Researcher: The target is a Methanospirillum transcriptional regulator: MRKDDFLEIIHATADLNSQTVSLIRIMILWALNDVSPDGVTARHLKGALQVHEGSLYSNLDALERMGYIQSQMTRFESKEIKMYTITPAGLEEWKKLSRWFQMITRCHEDGQ

The starting nanobody, numbered sequentially along the chain, is: EVQLVESGGGLVQAGGSLRLSCVASGITGGLDNMAWYRQPPGNERDWVATINKYPTNYADSVKGRFTVSRDNAKNTLYLQMNSLEPEDTATYYCWDYIRQIWGQGTLVTVSS

The predicted pose of the binder on its target:
């Protein structure tokens, strides 16, 4: 590993919001980025991510308080459902995470 | 019909300040789903800041220099830009990211 590659990775790590660096929070951001600008319900996220319901809601609340996701009540077929969407700030944090993953998993050999 | 109109752009010397406004018409209930973006000449639109019901999030390049505020009684979103640098030269847009509505943009030129 080259010295300037090491420093670049350290700087990129410092730019992350460390509170987003958990498996479930990364998976939530990933899933909502995948469907953006549309939203999904918590039921859909639970099924898609196959996570415990209590853990899902606590992490959705945390990401919403960070301003990275947003919930809205939407009327569908005369009932209200709660939809979650990723915000522009959340999309930008996901870009930081994605770049960081690329940096630490890439071979730093020339020509790779 | 929802419309967003930016104003306050102009020519300013490096180190100077400008305050941009975004007047939203046709919106009731506040400005909880807004963002500022900017498009430097010949480049893509870059995220600047996001406003929702939680803390404001800023791009790293503008933290500490730019401040977003709002006046819900006037349906107006503000971007206070201080310590301007030539790299801040761009057309600035406000964005309703739930309704997917852009303003027309206002040009900011920062000369050295």
């Amino acid at each position: 590993m080259r010295k300037d590659d090491f420093l670049e990775i350290i700087h990129a790590t410092a730019d992350l919001n460390s509170q987003t660096v958990s498996l479930i929070r990364i998976m939530i951001l990933w899933a909502l980025n995948d469907v953006s600008p549309d939203g999904v319900t918590a039921r859909h996220l639970k099924g898609a991510l196959q996570v415990h319901e209590g853990s899902l809601y606590s992490n959705l609340d945390a990401l919403e308080r960070m301003g990275y996701i947003q919930s809205q009540m939407t009327r569908f077929e005369s009932k209200e459902i709660k939809m979650y969407t990723i915000t522009p700030a959340g999309l930008e944090e996901w870009k930081k995470l994605s770049r960081w993953f690329q940096m630490i998993t890439r071979c730093h050999e020339d020509g790779q | 019909e929802v419309q967003l109109v930016e104003s306050g752009g102009g020519l300013v010397q490096a180190g100077g300040s400008l305050r941009l406004s975004c007047v939203a018409s046709g919106i009731t209930g506040g400005l909880d789903n807004m963002a500022w973006y900017r498009q430097p000449p010949g480049n893509e639109r870059d995220w600047v800041a996001t406003i929702n019901k939680y803390p404001t999030n800023y791009a790293d390049s503008v933290k500490g220099r730019f401040t977003v505020s709002r006046d819900n009684a006037k349906n107006t979103l503000y971007l206070q830009m201080n310590s301007l640098e030539p790299e801040d030269t761009a057309t600035y847009y406000c964005w309703d990211y739930i309704r997917q509505i852009w303003g027309q943009g206002t040009l900011v030129t920062v000369s050295s």

Modeller: All structures and binding outcomes here are computed, not measured.

Researcher: Consider T50L/P55R/I98T. The binder's Thr50 hydrogen-bonds to the backbone of target Ala89, Pro55 grazes target Arg65, and Ile98 skims target Gln70, Gln72 and Thr85. Does this raise, lower or preserve binding?

Modeller: It lowers predicted binding sharply. No reliable pose emerges, and no single substitution can be blamed.

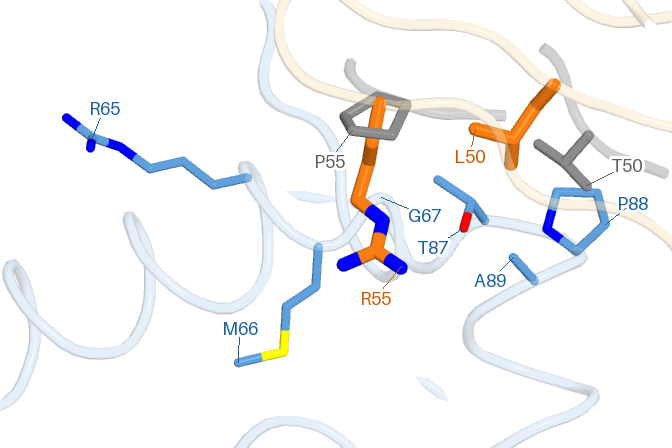
P55R and T50L, with old side chains gray and new ones orange, near target Arg65, Met66 and Ala89 in blue. Only one of the repeated predictions is pictured each time, with dashes for its possible hydrogen bonds; the discussion ignores those that don't recur across predictions.

Researcher: The binder's Asn52 brushes target Gly67, Gln70 and Thr87. In CDR3, Tyr97 hydrogen-bonds to target Gln70 and rests against Thr87 and Pro88, while Gln100 meets target Pro37. Might N52K/Y97F/Q100L bind more poorly?

Modeller: Yes, far poorer binding is expected. Without a dependable pose, the cause is unclear.

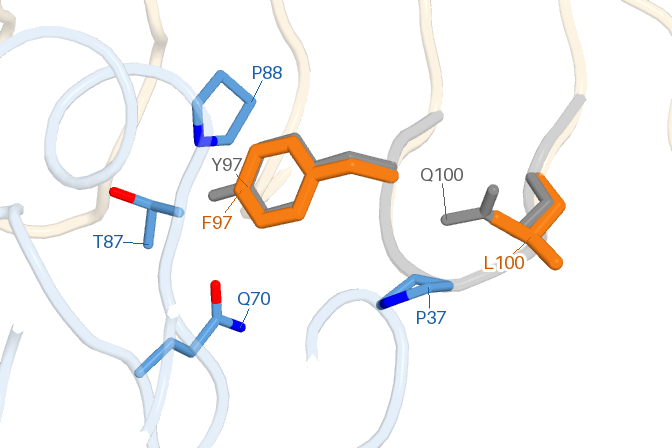
Y97F and Q100L, overlaid on the template's pose, near target Pro37, Gln70 and Pro88.

Researcher: D32L/K53N/I98Y replaces the binder's Lys53, salt-bridged to target Glu64, and its Asp32 and Ile98, both grazing target Gln70. Tell me whether that affects binding.

Modeller: It seems to: predicted binding weakens greatly, with no trustworthy pose. Losing the salt bridge may contribute, but that change isn't isolated.

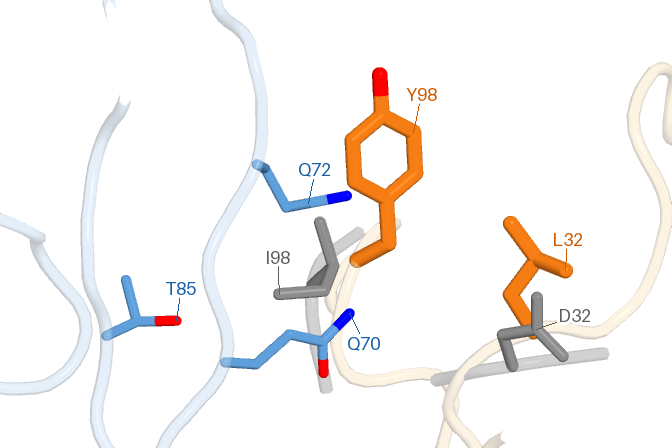
I98Y and D32L, overlaid on the template's pose, near target Gln70, Gln72 and Thr85.

Researcher: Y97Q alone replaces the ring contacting target Gln70, Thr87 and Pro88. Should I be worried or hopeful?

Modeller: Worried, as binding is predicted to worsen. The pose is uncertain, but this template may depend on the ring's packing.

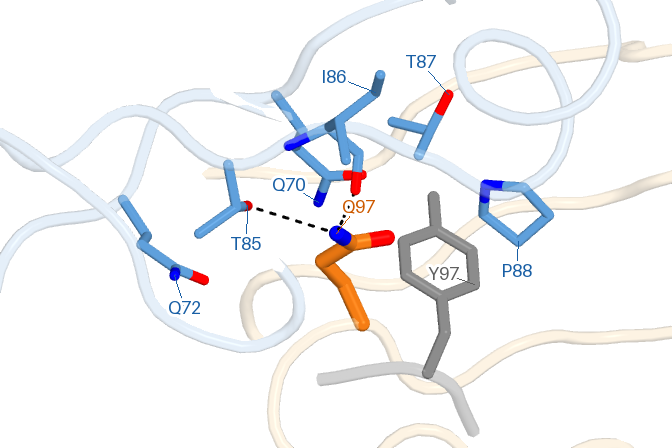
Y97Q beside target Gln70, Thr87 and Pro88.

Researcher: In CDR1, Ala35 sits against target Pro88. Is it correct to say A35S outperforms the template?

Modeller: No, predicted performance is on par, so the starting design stays. Ser35 only grazes the proline and some other contacts go, perhaps offset by the binder's Thr50 settling against target Ala89.

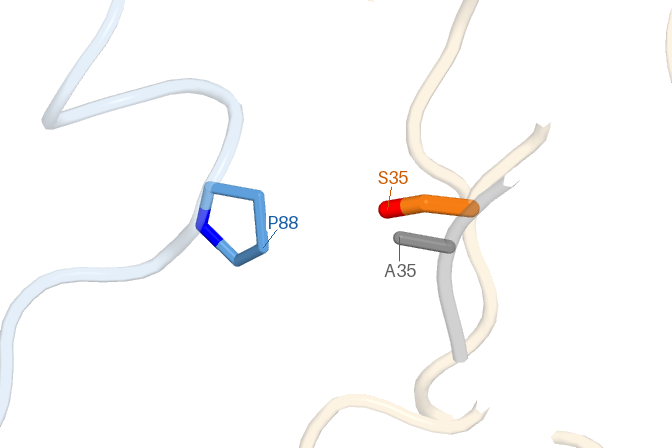
A35S beside target Pro88.

Researcher: P55A/Y97F/I98T changes the binder's lightly touching Pro55 and Ile98, and removes the hydroxyl from Tyr97, which bonds to target Gln70. Stronger or weaker?

Modeller: Stronger, by prediction, and this becomes the template. The pose shifts: Ala55 meets target Met66, Phe97 lies against target Gln70 and Pro88 and bonds through its backbone to target Gln72, and Thr98 grazes that same glutamine. The binder's Asn52 gains a hydrogen bond to target Glu64's backbone, while Thr50 loses its own. Removing proline may let CDR2 settle differently, though this mutant cannot apportion credit.

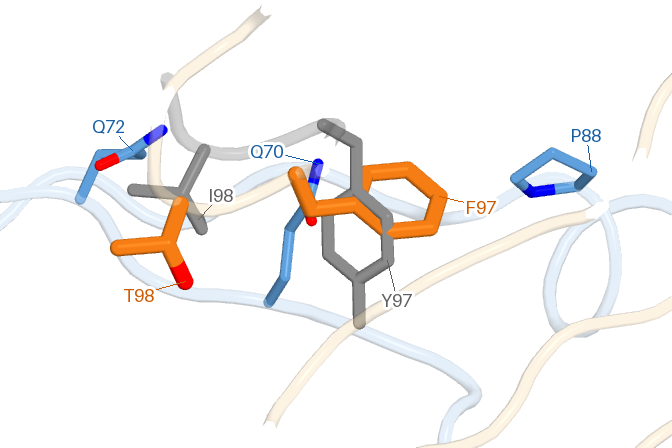
Y97F and I98T near target Gln70, Gln72 and Pro88, with the old binder overlaid on the new pose.

Researcher: Consider N33G in CDR1, where Asn33 now only brushes target Gln70. Does it raise, lower or preserve binding?

Modeller: It raises predicted binding and is carried forward. Gly33's backbone hydrogen-bonds to target Gln70, and the binder's Tyr37 and Thr50 gain packing against target Pro88 and Ala89, respectively. Dropping the side chain probably allows a closer approach.

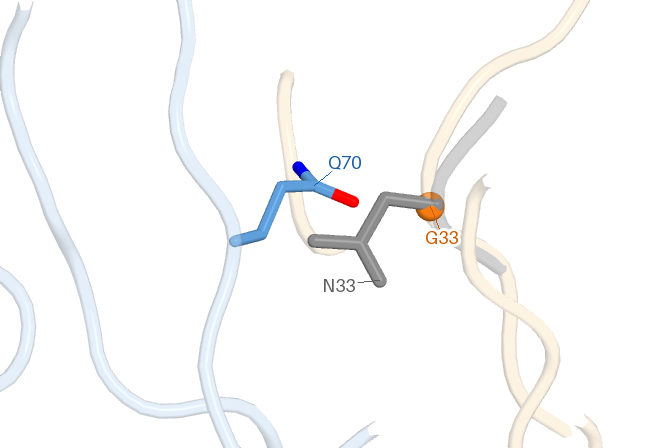
N33G beside target Gln70, with the old binder overlaid on the new pose.

Researcher: In this template, Thr98 hydrogen-bonds to target Gln70. Might the reversion T98I bind more poorly?

Modeller: No, similar binding is expected, and Thr98 stays. Ile98 leans on target Gln70 and Gln72, and the binder's Lys53 pairs with target Glu64, but Gly33's bond disappears. The gains and losses plausibly cancel.

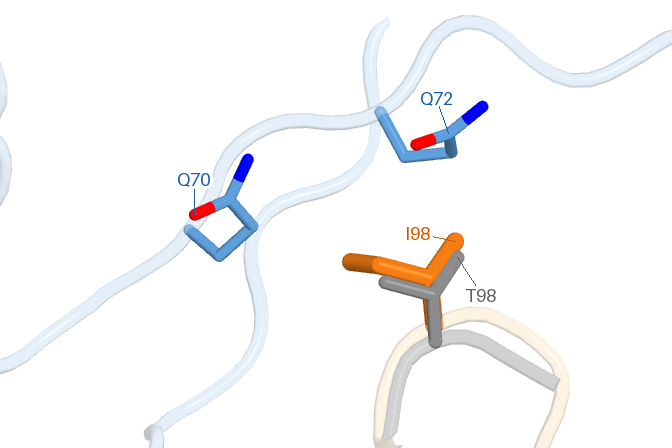
T98I beside target Gln70 and Gln72.

Researcher: The binder's Asp32 skims target Gln70, Thr50 touches target Ala89, and Tyr54 covers target Glu64 and Arg65. Tell me whether D32H/T50N/Y54H affects binding.

Modeller: It seems to: modelled binding weakens greatly. His32 has no stable contact, Asn50 bonds to target Gly67's backbone, and His54 keeps only target Arg65. Hydrogen bonds to target Gln70 and Ile69 vanish elsewhere, which may explain the drop.

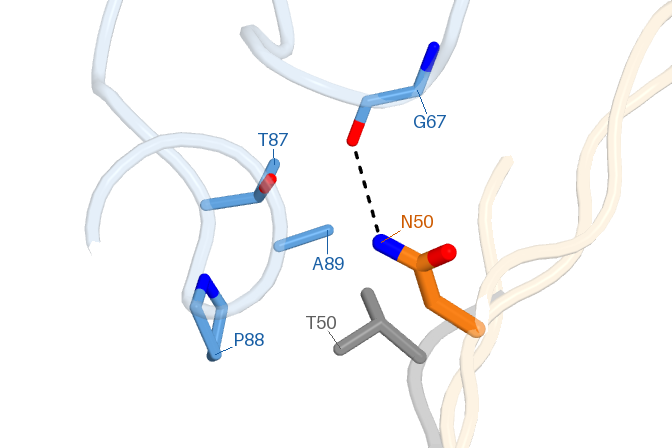
T50N near target Gly67, Pro88 and Ala89.

Researcher: G33Q/N57K/W95I alters the binder's Gly33, bonded to target Gln70; Asn57, bonded to target Met66's backbone and resting on Ala89; and Trp95, grazing target Pro88. Cause for worry or hope?

Modeller: Worry, since binding is predicted to worsen severely. No convincing pose appears. Crowding where the glycine was is one possibility.

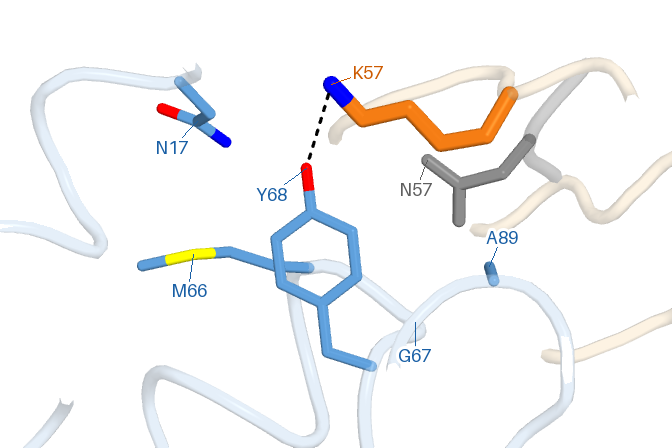
N57K near target Met66, Tyr68 and Ala89.

Researcher: N57Y alone replaces that CDR2 asparagine contacting target Met66 and Ala89. Does it outperform the template?

Modeller: No, it is predicted to underperform badly and cannot be placed reliably. The ring is probably too bulky where a short amide reaches the target's backbone.

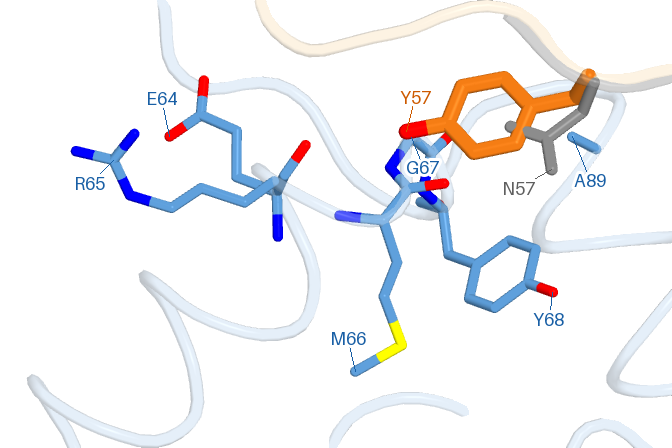
N57Y, overlaid on the template's pose, near target Met66, Tyr68 and Ala89.

Researcher: The binder's Asp32 brushes target Gln70, Thr50 meets target Ala89, and Phe97 lies over target Gln70, Thr87 and Pro88. Pick the word for D32N/T50F/F97Q: stronger or weaker?

Modeller: Stronger in the predictions, making it the template. Asn32 presses against target Gln70, and Phe50 spans target Gly67, Thr87 and Pro88. Gln97 still touches target Gln70 and Thr87, and hydrogen-bonds to target Thr85 and the backbone of Ile86. The binder's Trp95 also closes onto the proline. Glutamine at 97 fares poorly in the starting design, so it may work here because other rings cover target Pro88.

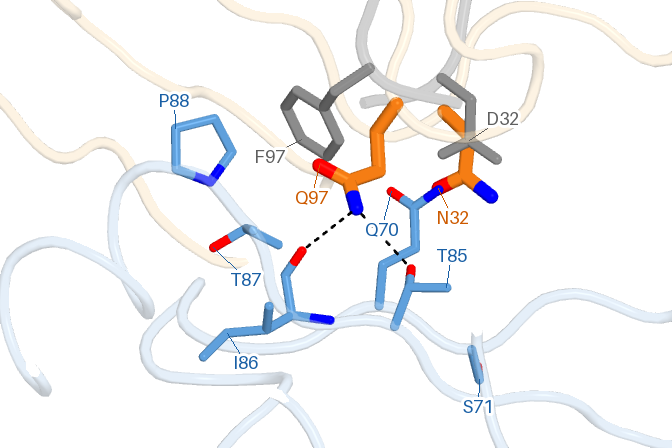
F97Q and D32N near target Gln70, Thr85, Ile86 and Thr87.

Researcher: Consider N52W in CDR2, where Asn52 hydrogen-bonds to target Glu64's backbone. Does binding rise, fall or hold?

Modeller: Predicted binding falls steeply, leaving no credible pose. Tryptophan likely sacrifices the bond and crowds the site.

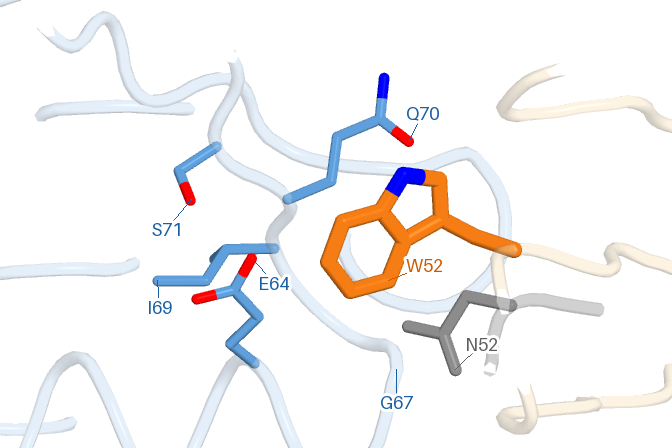
N52W near target Glu64, Ile69 and Gln70.

Researcher: The binder's Ala55 and Asn57 both contact target Met66, and Trp95 rests on target Pro88. Might A55P/N57D/W95L bind more poorly?

Modeller: Yes, much poorer binding is expected. The pose is unresolved, and any of these disturbed contacts could matter.

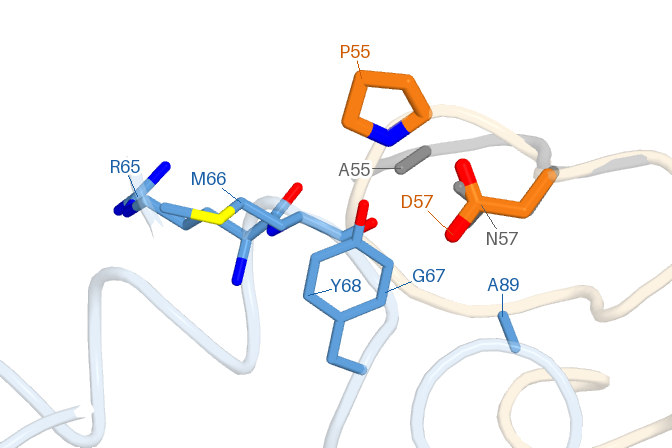
N57D and A55P, overlaid on the template's pose, near target Arg65, Met66 and Ala89.

Researcher: N32H/N57Q/W95R changes binder residues touching target Gln70, Met66 and Pro88, respectively. Tell me whether binding responds.

Modeller: It seems to: computed binding weakens markedly. Gln57 keeps the backbone bond and adds contact with target Tyr68, but His32 and Arg95 find no lasting partner. Gly33's bond to target Gln70 and Gln97's to target Thr85 also go, so the damage may lie outside position 57.

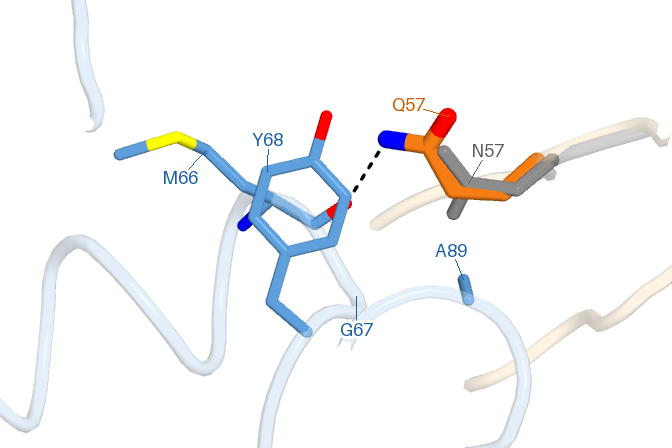
N57Q near target Met66, Tyr68 and Ala89.

Researcher: A55P alone restores proline where the binder's Ala55 sits against target Met66. Stronger or weaker?

Modeller: Far weaker, as modelled. Pro55 merely grazes target Arg65, Phe50 loses target Gly67, and Asn52 loses its bond to target Glu64. Proline's rigid ring probably shifts CDR2, suggesting that P55A contributes to the earlier gain.

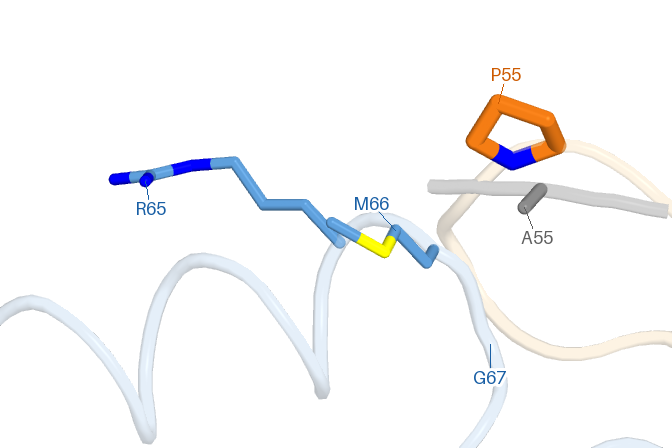
A55P near target Arg65, Met66 and Gly67.

Researcher: Which design comes out best?

Modeller: The one carrying D32N/N33G/T50F/P55A/Y97Q/I98T. It is predicted to bind far better than the start, with a confidently modelled interface: EVQLVESGGGLVQAGGSLRLSCVASGITGGLNGMAWYRQPPGNERDWVAFINKYATNYADSVKGRFTVSRDNAKNTLYLQMNSLEPEDTATYYCWDQTRQIWGQGTLVTVSS

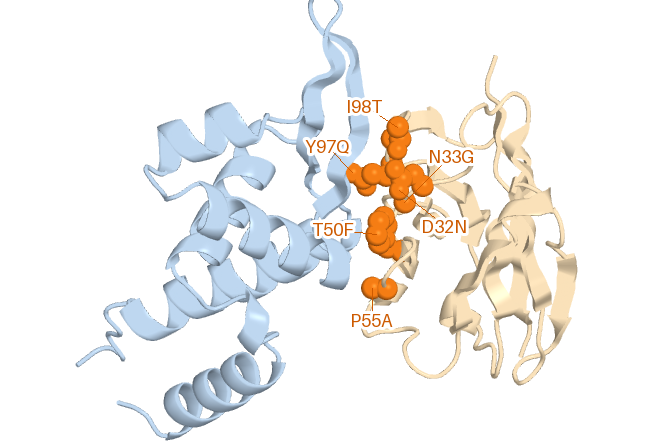
The final complex, with the target pale blue, the binder pale orange and side chains that differ from the start as orange spheres.

Researcher: What does this target want from a binder?

Modeller: The predictions favor aromatic packing around target Pro88, supplied by the binder's Tyr37, Trp47, Phe50 and Trp95. Around that patch, they favor neutral amides that bond to the target's backbone: Asn52 to Glu64, Asn57 to Met66 and Gln97 to Ile86. Gln97 is supported only alongside Phe50 and Asn32, so treat those as a set.

The clearest single-substitution evidence favors small binder residues: Gly33, whose backbone reaches target Gln70, and Ala55 against target Met66. Position 98 tolerates threonine or isoleucine, and 35 alanine or serine, in the templates where they are compared. Avoid proline at 55, large aromatics at 52 and 57, and removing the ring at 97 without other cover for target Pro88.